Q: An arginine stands out on the target's strands, a long charged side chain beside a largely hydrophobic patch. The target is a gliding motility-associated GldM C-terminal domain-containing protein from Bacteroidales.

Target sequence: MRALPNPTPYIEYTDVNGNPVMFKGGSLSKSVLVNAPGIKAAIDDGILNIPFQVTGFRTVFFDSMGNAIPEISNGSRFSERQKEQIRRLQHGKYFYISGVKAIGPDGLEREIAVIEVRVS

Starting nanobody sequence: QVQLQESGGGLVAAGGSLRLSCAASGNIDSLFLLGWYRQAPGKERELVASIVSGRIPRYADSVKGRFTISRDNAKNTVYLAMASLKPEDTAVYYCAAYVFDEGGGGKPSGKLDTYWGQGTQVTVSS

Structure prediction before any mutation:
Amino acid sequence: MRALPNPTPYIEYTDVNGNPVMFKGGSLSKSVLVNAPGIKAAIDDGILNIPFQVTGFRTVFFDSMGNAIPEISNGSRFSERQKEQIRRLQHGKYFYISGVKAIGPDGLEREIAVIEVRVS
Amino acid sequence: QVQLQESGGGLVAAGGSLRLSCAASGNIDSLFLLGWYRQAPGKERELVASIVSGRIPRYADSVKGRFTISRDNAKNTVYLAMASLKPEDTAVYYCAAYVFDEGGGGKPSGKLDTYWGQGTQVTVSS
Repeated sequence: MRALPNPTPYIEYTDVNGNPVMFKGGSLSKSVLVNAPGIKAAIDDGILNIPFQVTGFRTVFFDSMGNAIPEISNGSRFSERQKEQIRRLQHGKYFYISGVKAIGPDGLEREIAVIEVRVS
Repeated sequence: QVQLQESGGGLVAAGGSLRLSCAASGNIDSLFLLGWYRQAPGKERELVASIVSGRIPRYADSVKGRFTISRDNAKNTVYLAMASLKPEDTAVYYCAAYVFDEGGGGKPSGKLDTYWGQGTQVTVSS
């Protein structure tokens, strides 16, 4: 079996009209982030639509001095500590989702791209 | 083990420009952040500019619009172009690298290793 290309990480949420939205980076509100079901990953290039299972990820926040503060989720959901860090961020500040581990139907684990999130 | 070597500091008049360089060597495969911090006398060290995951630049508000960070991936070198320098920019500037141990296995690492250069002095005269 040949290895699949790397998937794209995203957060899925439901907009005001009930439609799913795939957030791949940019600005997103605290309430959407805290209530999100988790980080997902997929190949979705208009030809292939292949979901991957997210098995862990890291968030990285920065304090006022610029020191990195990492937090781990051992699954696809934000941990309670990560949610609390999101709630405490000032509007317009950033955090990063990195170290996303994903396994596809080929059984191969890969680490996929960083998502930058600005809290609105 | 990551080694960082800064260069390019010096004395410059207010309004002037400098360009700092930081060459990174060693085990740099899993760099999360490479960038610049500074420490003025009697103050805590603060972020100036950094590149996250080799592509996402970040700046402190105090330098936004005046400083530009860039990276030459072939040389594993990050540059800080500083323009419109002010006396408040006087500090020792340190190159910093943040590395997560991403090892094999199913879980991301939360262990952050931080590496610092020896620092380079920037002095802006009024």

How are swaps judged?

A: Structures and outcomes alike are computed, not measured, and each effect reflects how a predicted interface is rated. Every candidate is built on and compared with the reference, the best design so far. Swaps are in the binder, and numbering is sequential along each chain.

Q: What do F to W at position 100 and P to L at position 108 do in CDR3?

A: The candidate outperforms the start in silico and becomes the reference. W100 covers target R58, V60 and P70, as phenylalanine did. L108 keeps proline's contacts with target G56, F57, I72 and K101, trading G99 for R58. Larger hydrophobic side chains may fill this surface better, though neither swap is isolated.

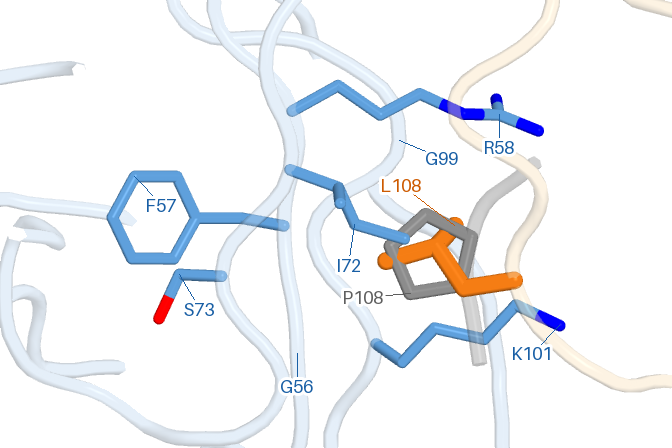
P to L at position 108 near target F57, R58 and K101, with the old side chain gray, the new one orange and target residues blue. These views use one predicted model apiece and draw its polar contacts as dashes; the discussion ignores those that don't recur across predictions.

Q: And G to N at position 110, also in CDR3?

A: In silico it ties with the reference, which stays. Glycine grazes target P70 and I72, while asparagine rests against I72 to no evident benefit.

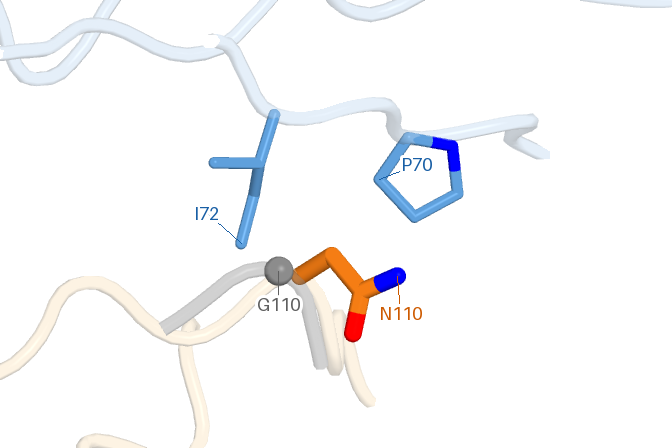
G to N at position 110, beside target P70 and I72.

Q: What about L to V at position 108?

A: It underperforms in silico and is dropped. Leucine reaches target G56, F57, R58, I72 and K101, but valine only brushes I72. It is probably too short to span this patch.

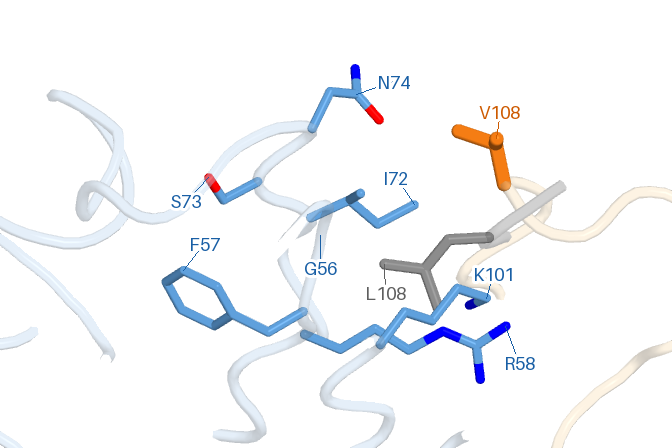
L to V at position 108, near target F57, R58, I72 and K101.

Q: How does L to I at position 112 in CDR3 fare?

A: It comes out level in silico, so leucine stays. Both lie against target V60 and P70, and isoleucine adds A68. Either hydrophobic shape seems to fit.

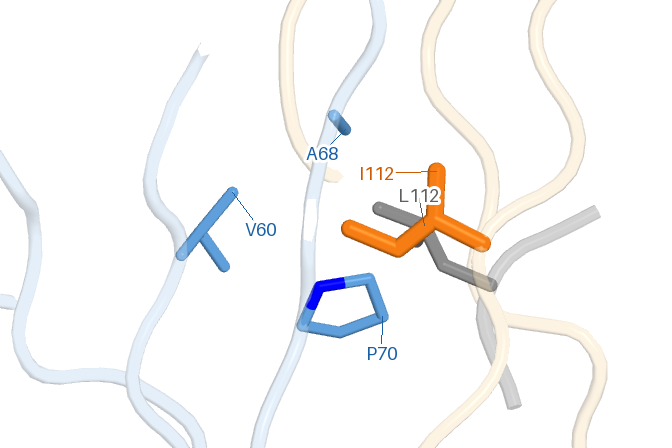
L to I at position 112, with target V60, A68 and P70.

Q: What of Y to E at position 98 with G to L at position 110, both in CDR3?

A: The pair makes no appreciable difference in silico and is not kept. Glutamate loses tyrosine's contact with target A68 and its hydrogen bonds to the backbone of G66 and A68. L110 settles against target P70, E71 and I72, so a gain may offset a loss.

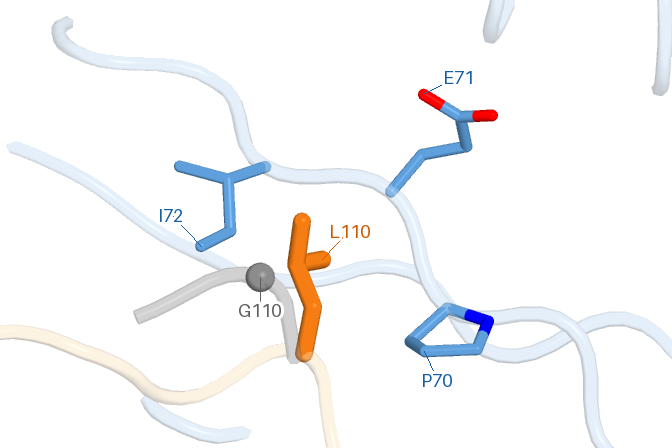
G to L at position 110, alongside target P70, E71 and I72.

Q: And R to S at position 55 in CDR2, with S to R at position 109 in CDR3?

A: The candidate matches the reference in silico without replacing it. Arginine and serine at 55 both just skim target V114. R109 loses serine's backbone hydrogen bond to target R58, a bond that appears dispensable here.

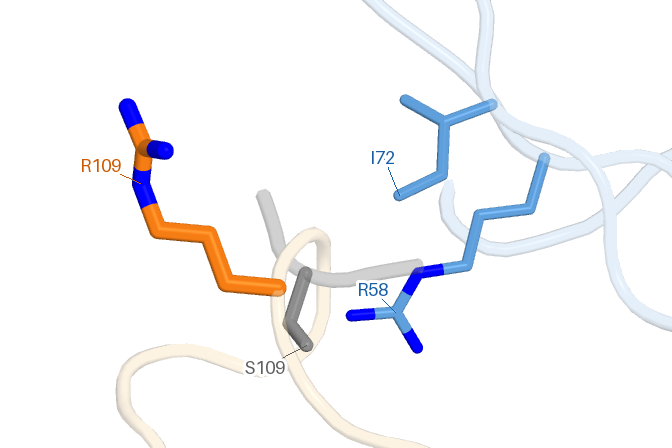
S to R at position 109, near target R58 and I72.

Q: What follows from S to N at position 53 and R to F at position 55, both in CDR2?

A: Together they outperform the reference in silico and are carried forward. Neither residue at 53 makes steady target contact. F55 lies against target Y96, V114, I115 and E116, where arginine only skimmed V114. Covering this largely hydrophobic patch is a plausible explanation, though the swaps come together.

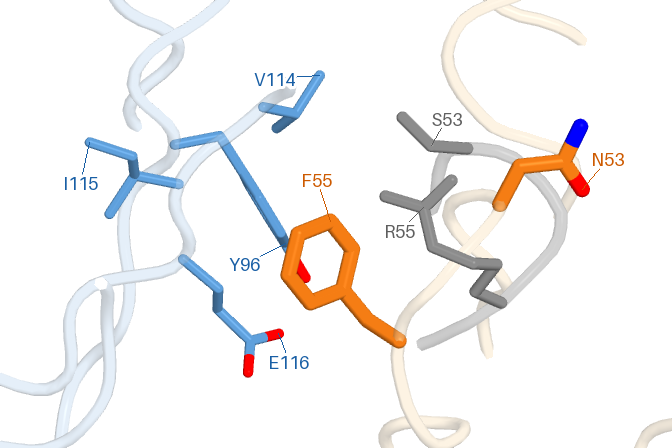
R to F at position 55 and S to N at position 53, with the old binder laid onto the new pose near target Y96, V114 and E116.

Q: What does G to E at position 110 do?

A: This swap underperforms in silico, so glycine remains. Where glycine grazes target R58, P70 and I72, glutamate contacts I72 but brings its negative charge near target E71. Repulsion is the likely cost, since neutral asparagine is tolerated.

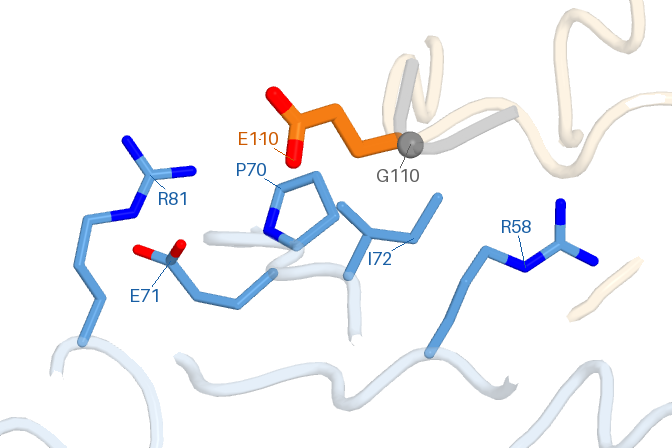
G to E at position 110, near target P70, E71 and I72.

Q: And F to L at position 55?

A: Leucine outperforms phenylalanine in silico, giving a new reference. It keeps target Y96 and V114 but gives up I115 and E116. Elsewhere, binder F32 gains target S98, binder V52 gains V114 and binder Y98 gains F62, while some framework and CDR3 contacts disappear. The smaller side chain may let its neighbors settle, but the contacts do not clearly explain the gain.

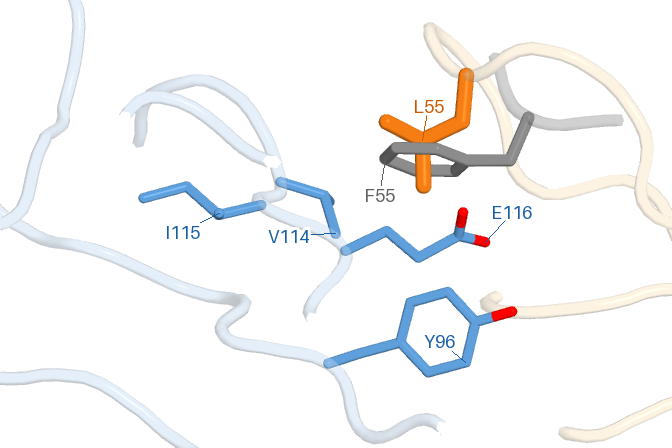
F to L at position 55, with target Y96, V114, I115 and E116.

Q: How about Y to F at position 98 with L to Q at position 108?

A: The candidate underperforms in silico and is set aside. F98 still meets target F62 and A68 but lacks the hydroxyl to bond with the G66 backbone. Polar Q108 keeps target R58 and K101 and hydrogen-bonds to the G99 backbone, yet loses G56 and F57. Either loss could matter.

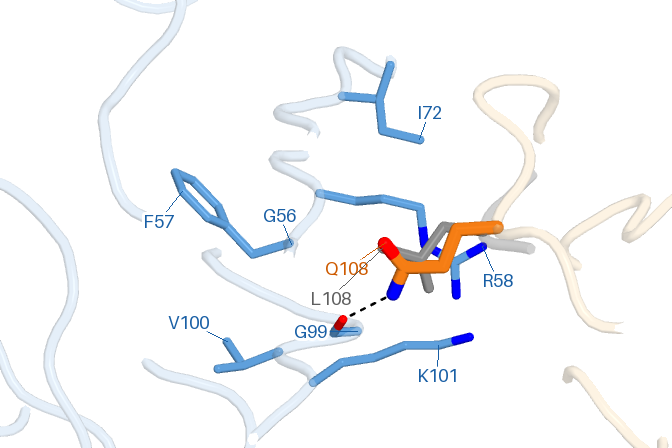
L to Q at position 108, near target F57, R58, G99 and K101.

Q: What happens with R to Y at position 58 in CDR2 and G to S at position 106 in CDR3?

A: In silico the pair underperforms by a wide margin and is discarded. Tyrosine keeps arginine's contact with target Y94 and adds E116 and R118. S106 loses glycine's backbone hydrogen bond to target K101, and binder L108 and S109 also lose contacts, suggesting a disturbed CDR3.

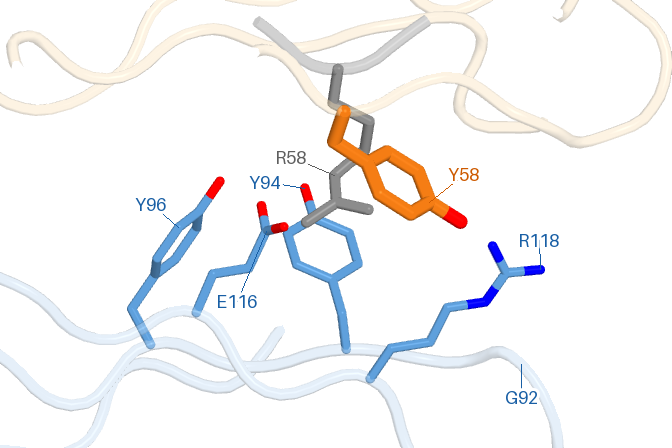
R to Y at position 58, near target Y94, E116 and R118.

Q: And R to Y at position 58 with G to I at position 110?

A: This combination underperforms in silico and is not kept. Y58 meets target Y94 as arginine does, and I110 leans on target I72, which glycine only grazes. Binder G106 loses its bond to target K101 even though it is unchanged. Neither swap can be singled out.

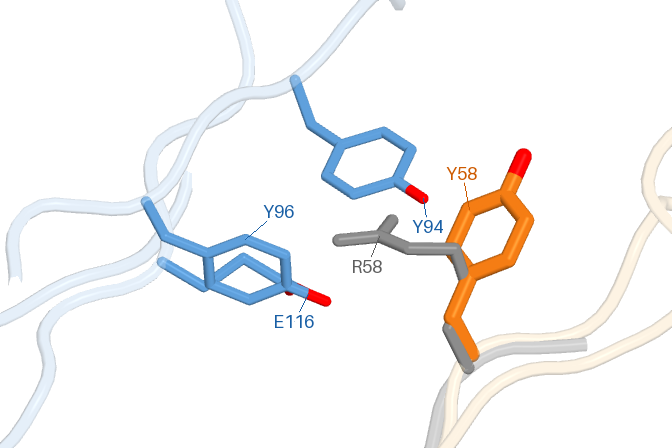
R to Y at position 58, with target Y94, Y96 and E116.

Q: What about F to G at position 32 in CDR1, with G to P at position 106?

A: The candidate heavily underperforms in silico, and the reference stands. Glycine removes the ring that covers target V60, Y96 and S98. Proline restricts the backbone and lacks an amide hydrogen; it loses the bond to target K101 and only brushes E109. Both swaps could contribute.

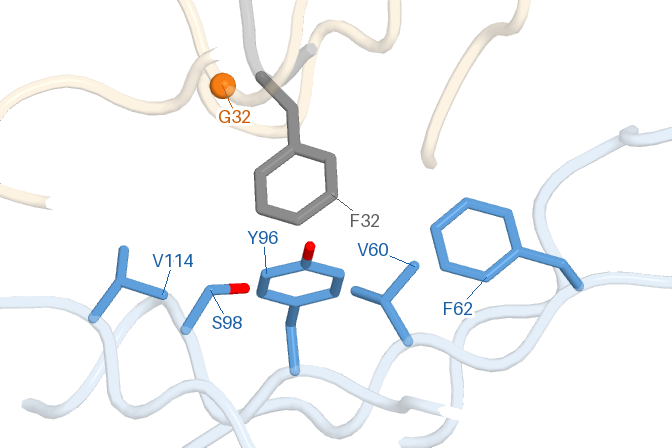
F to G at position 32, near target V60, Y96 and S98.

Q: And L to F at position 55 with G to M at position 106?

A: Against the reference, they underperform sharply in silico and are dropped. F55 keeps target V114 but loses Y96. M106 retains the backbone bond to target K101 and adds contact with E111, but binder E102 loses its salt bridge to target R58. Keeping the K101 bond is apparently not enough.

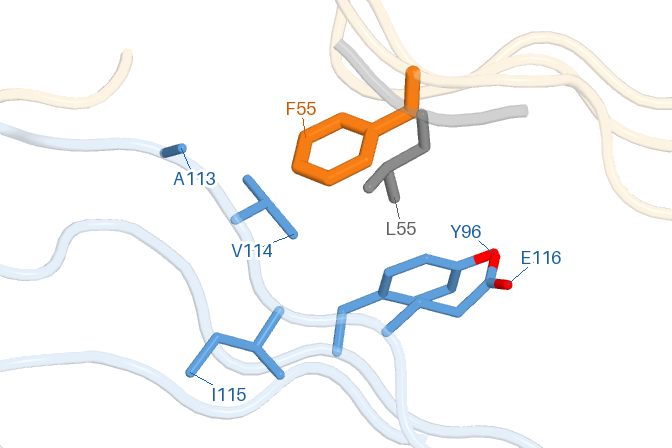
L to F at position 55, near target Y96 and V114.

Q: What of R to E at position 58 with S to Q at position 109?

A: The result is a large underperformance in silico, leaving the reference unchanged. E58 still contacts target Y94 and forms a salt bridge with R118, but sits near the like-charged E116. Q109 trades the backbone bond to target R58 for contact with I72, and binder G106 loses its bond to target K101. Repulsion and a shifted CDR3 may both contribute.

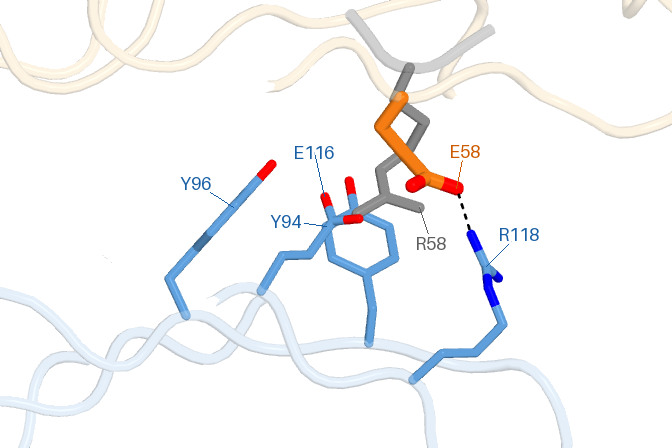
R to E at position 58, near target Y94, E116 and R118.

Q: Which design is best overall?

A: The one carrying N53, L55, W100 and L108. It far outperforms the start in silico, with a confidently predicted interface.

Final sequence: QVQLQESGGGLVAAGGSLRLSCAASGNIDSLFLLGWYRQAPGKERELVASIVNGLIPRYADSVKGRFTISRDNAKNTVYLAMASLKPEDTAVYYCAAYVWDEGGGGKLSGKLDTYWGQGTQVTVSS

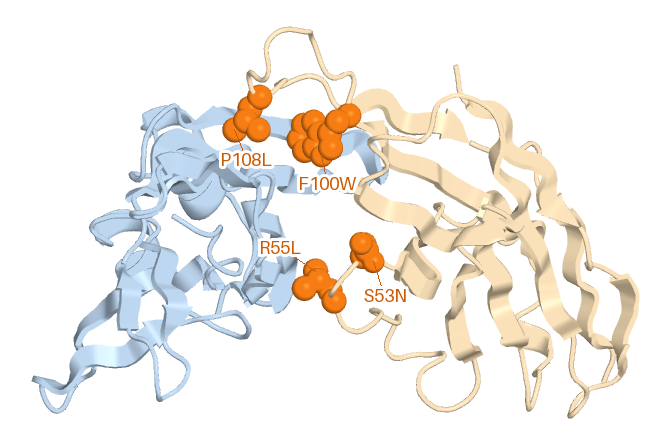
The final complex, with the target pale blue, the binder pale orange and side chains that differ from the start as orange spheres.

Q: What does this target want from a binder?

A: The predictions favor hydrophobic cover across its strands. Binder F32 covers target V60 and Y96, and leucine at 55 suits target Y96 and V114 better than phenylalanine. Aromatic residues at 98 and 100 meet target F62 and P70 respectively, and leucine or isoleucine fits at 112. Position 108 needs leucine's reach toward target F57 and K101. Target R58 is flanked by binder W100 and L108 and forms a salt bridge with binder E102.

The predictions disfavor a short side chain at 108 and a negative charge at 110. They also favor keeping binder F32, R58 and G106, though that evidence comes only from paired swaps.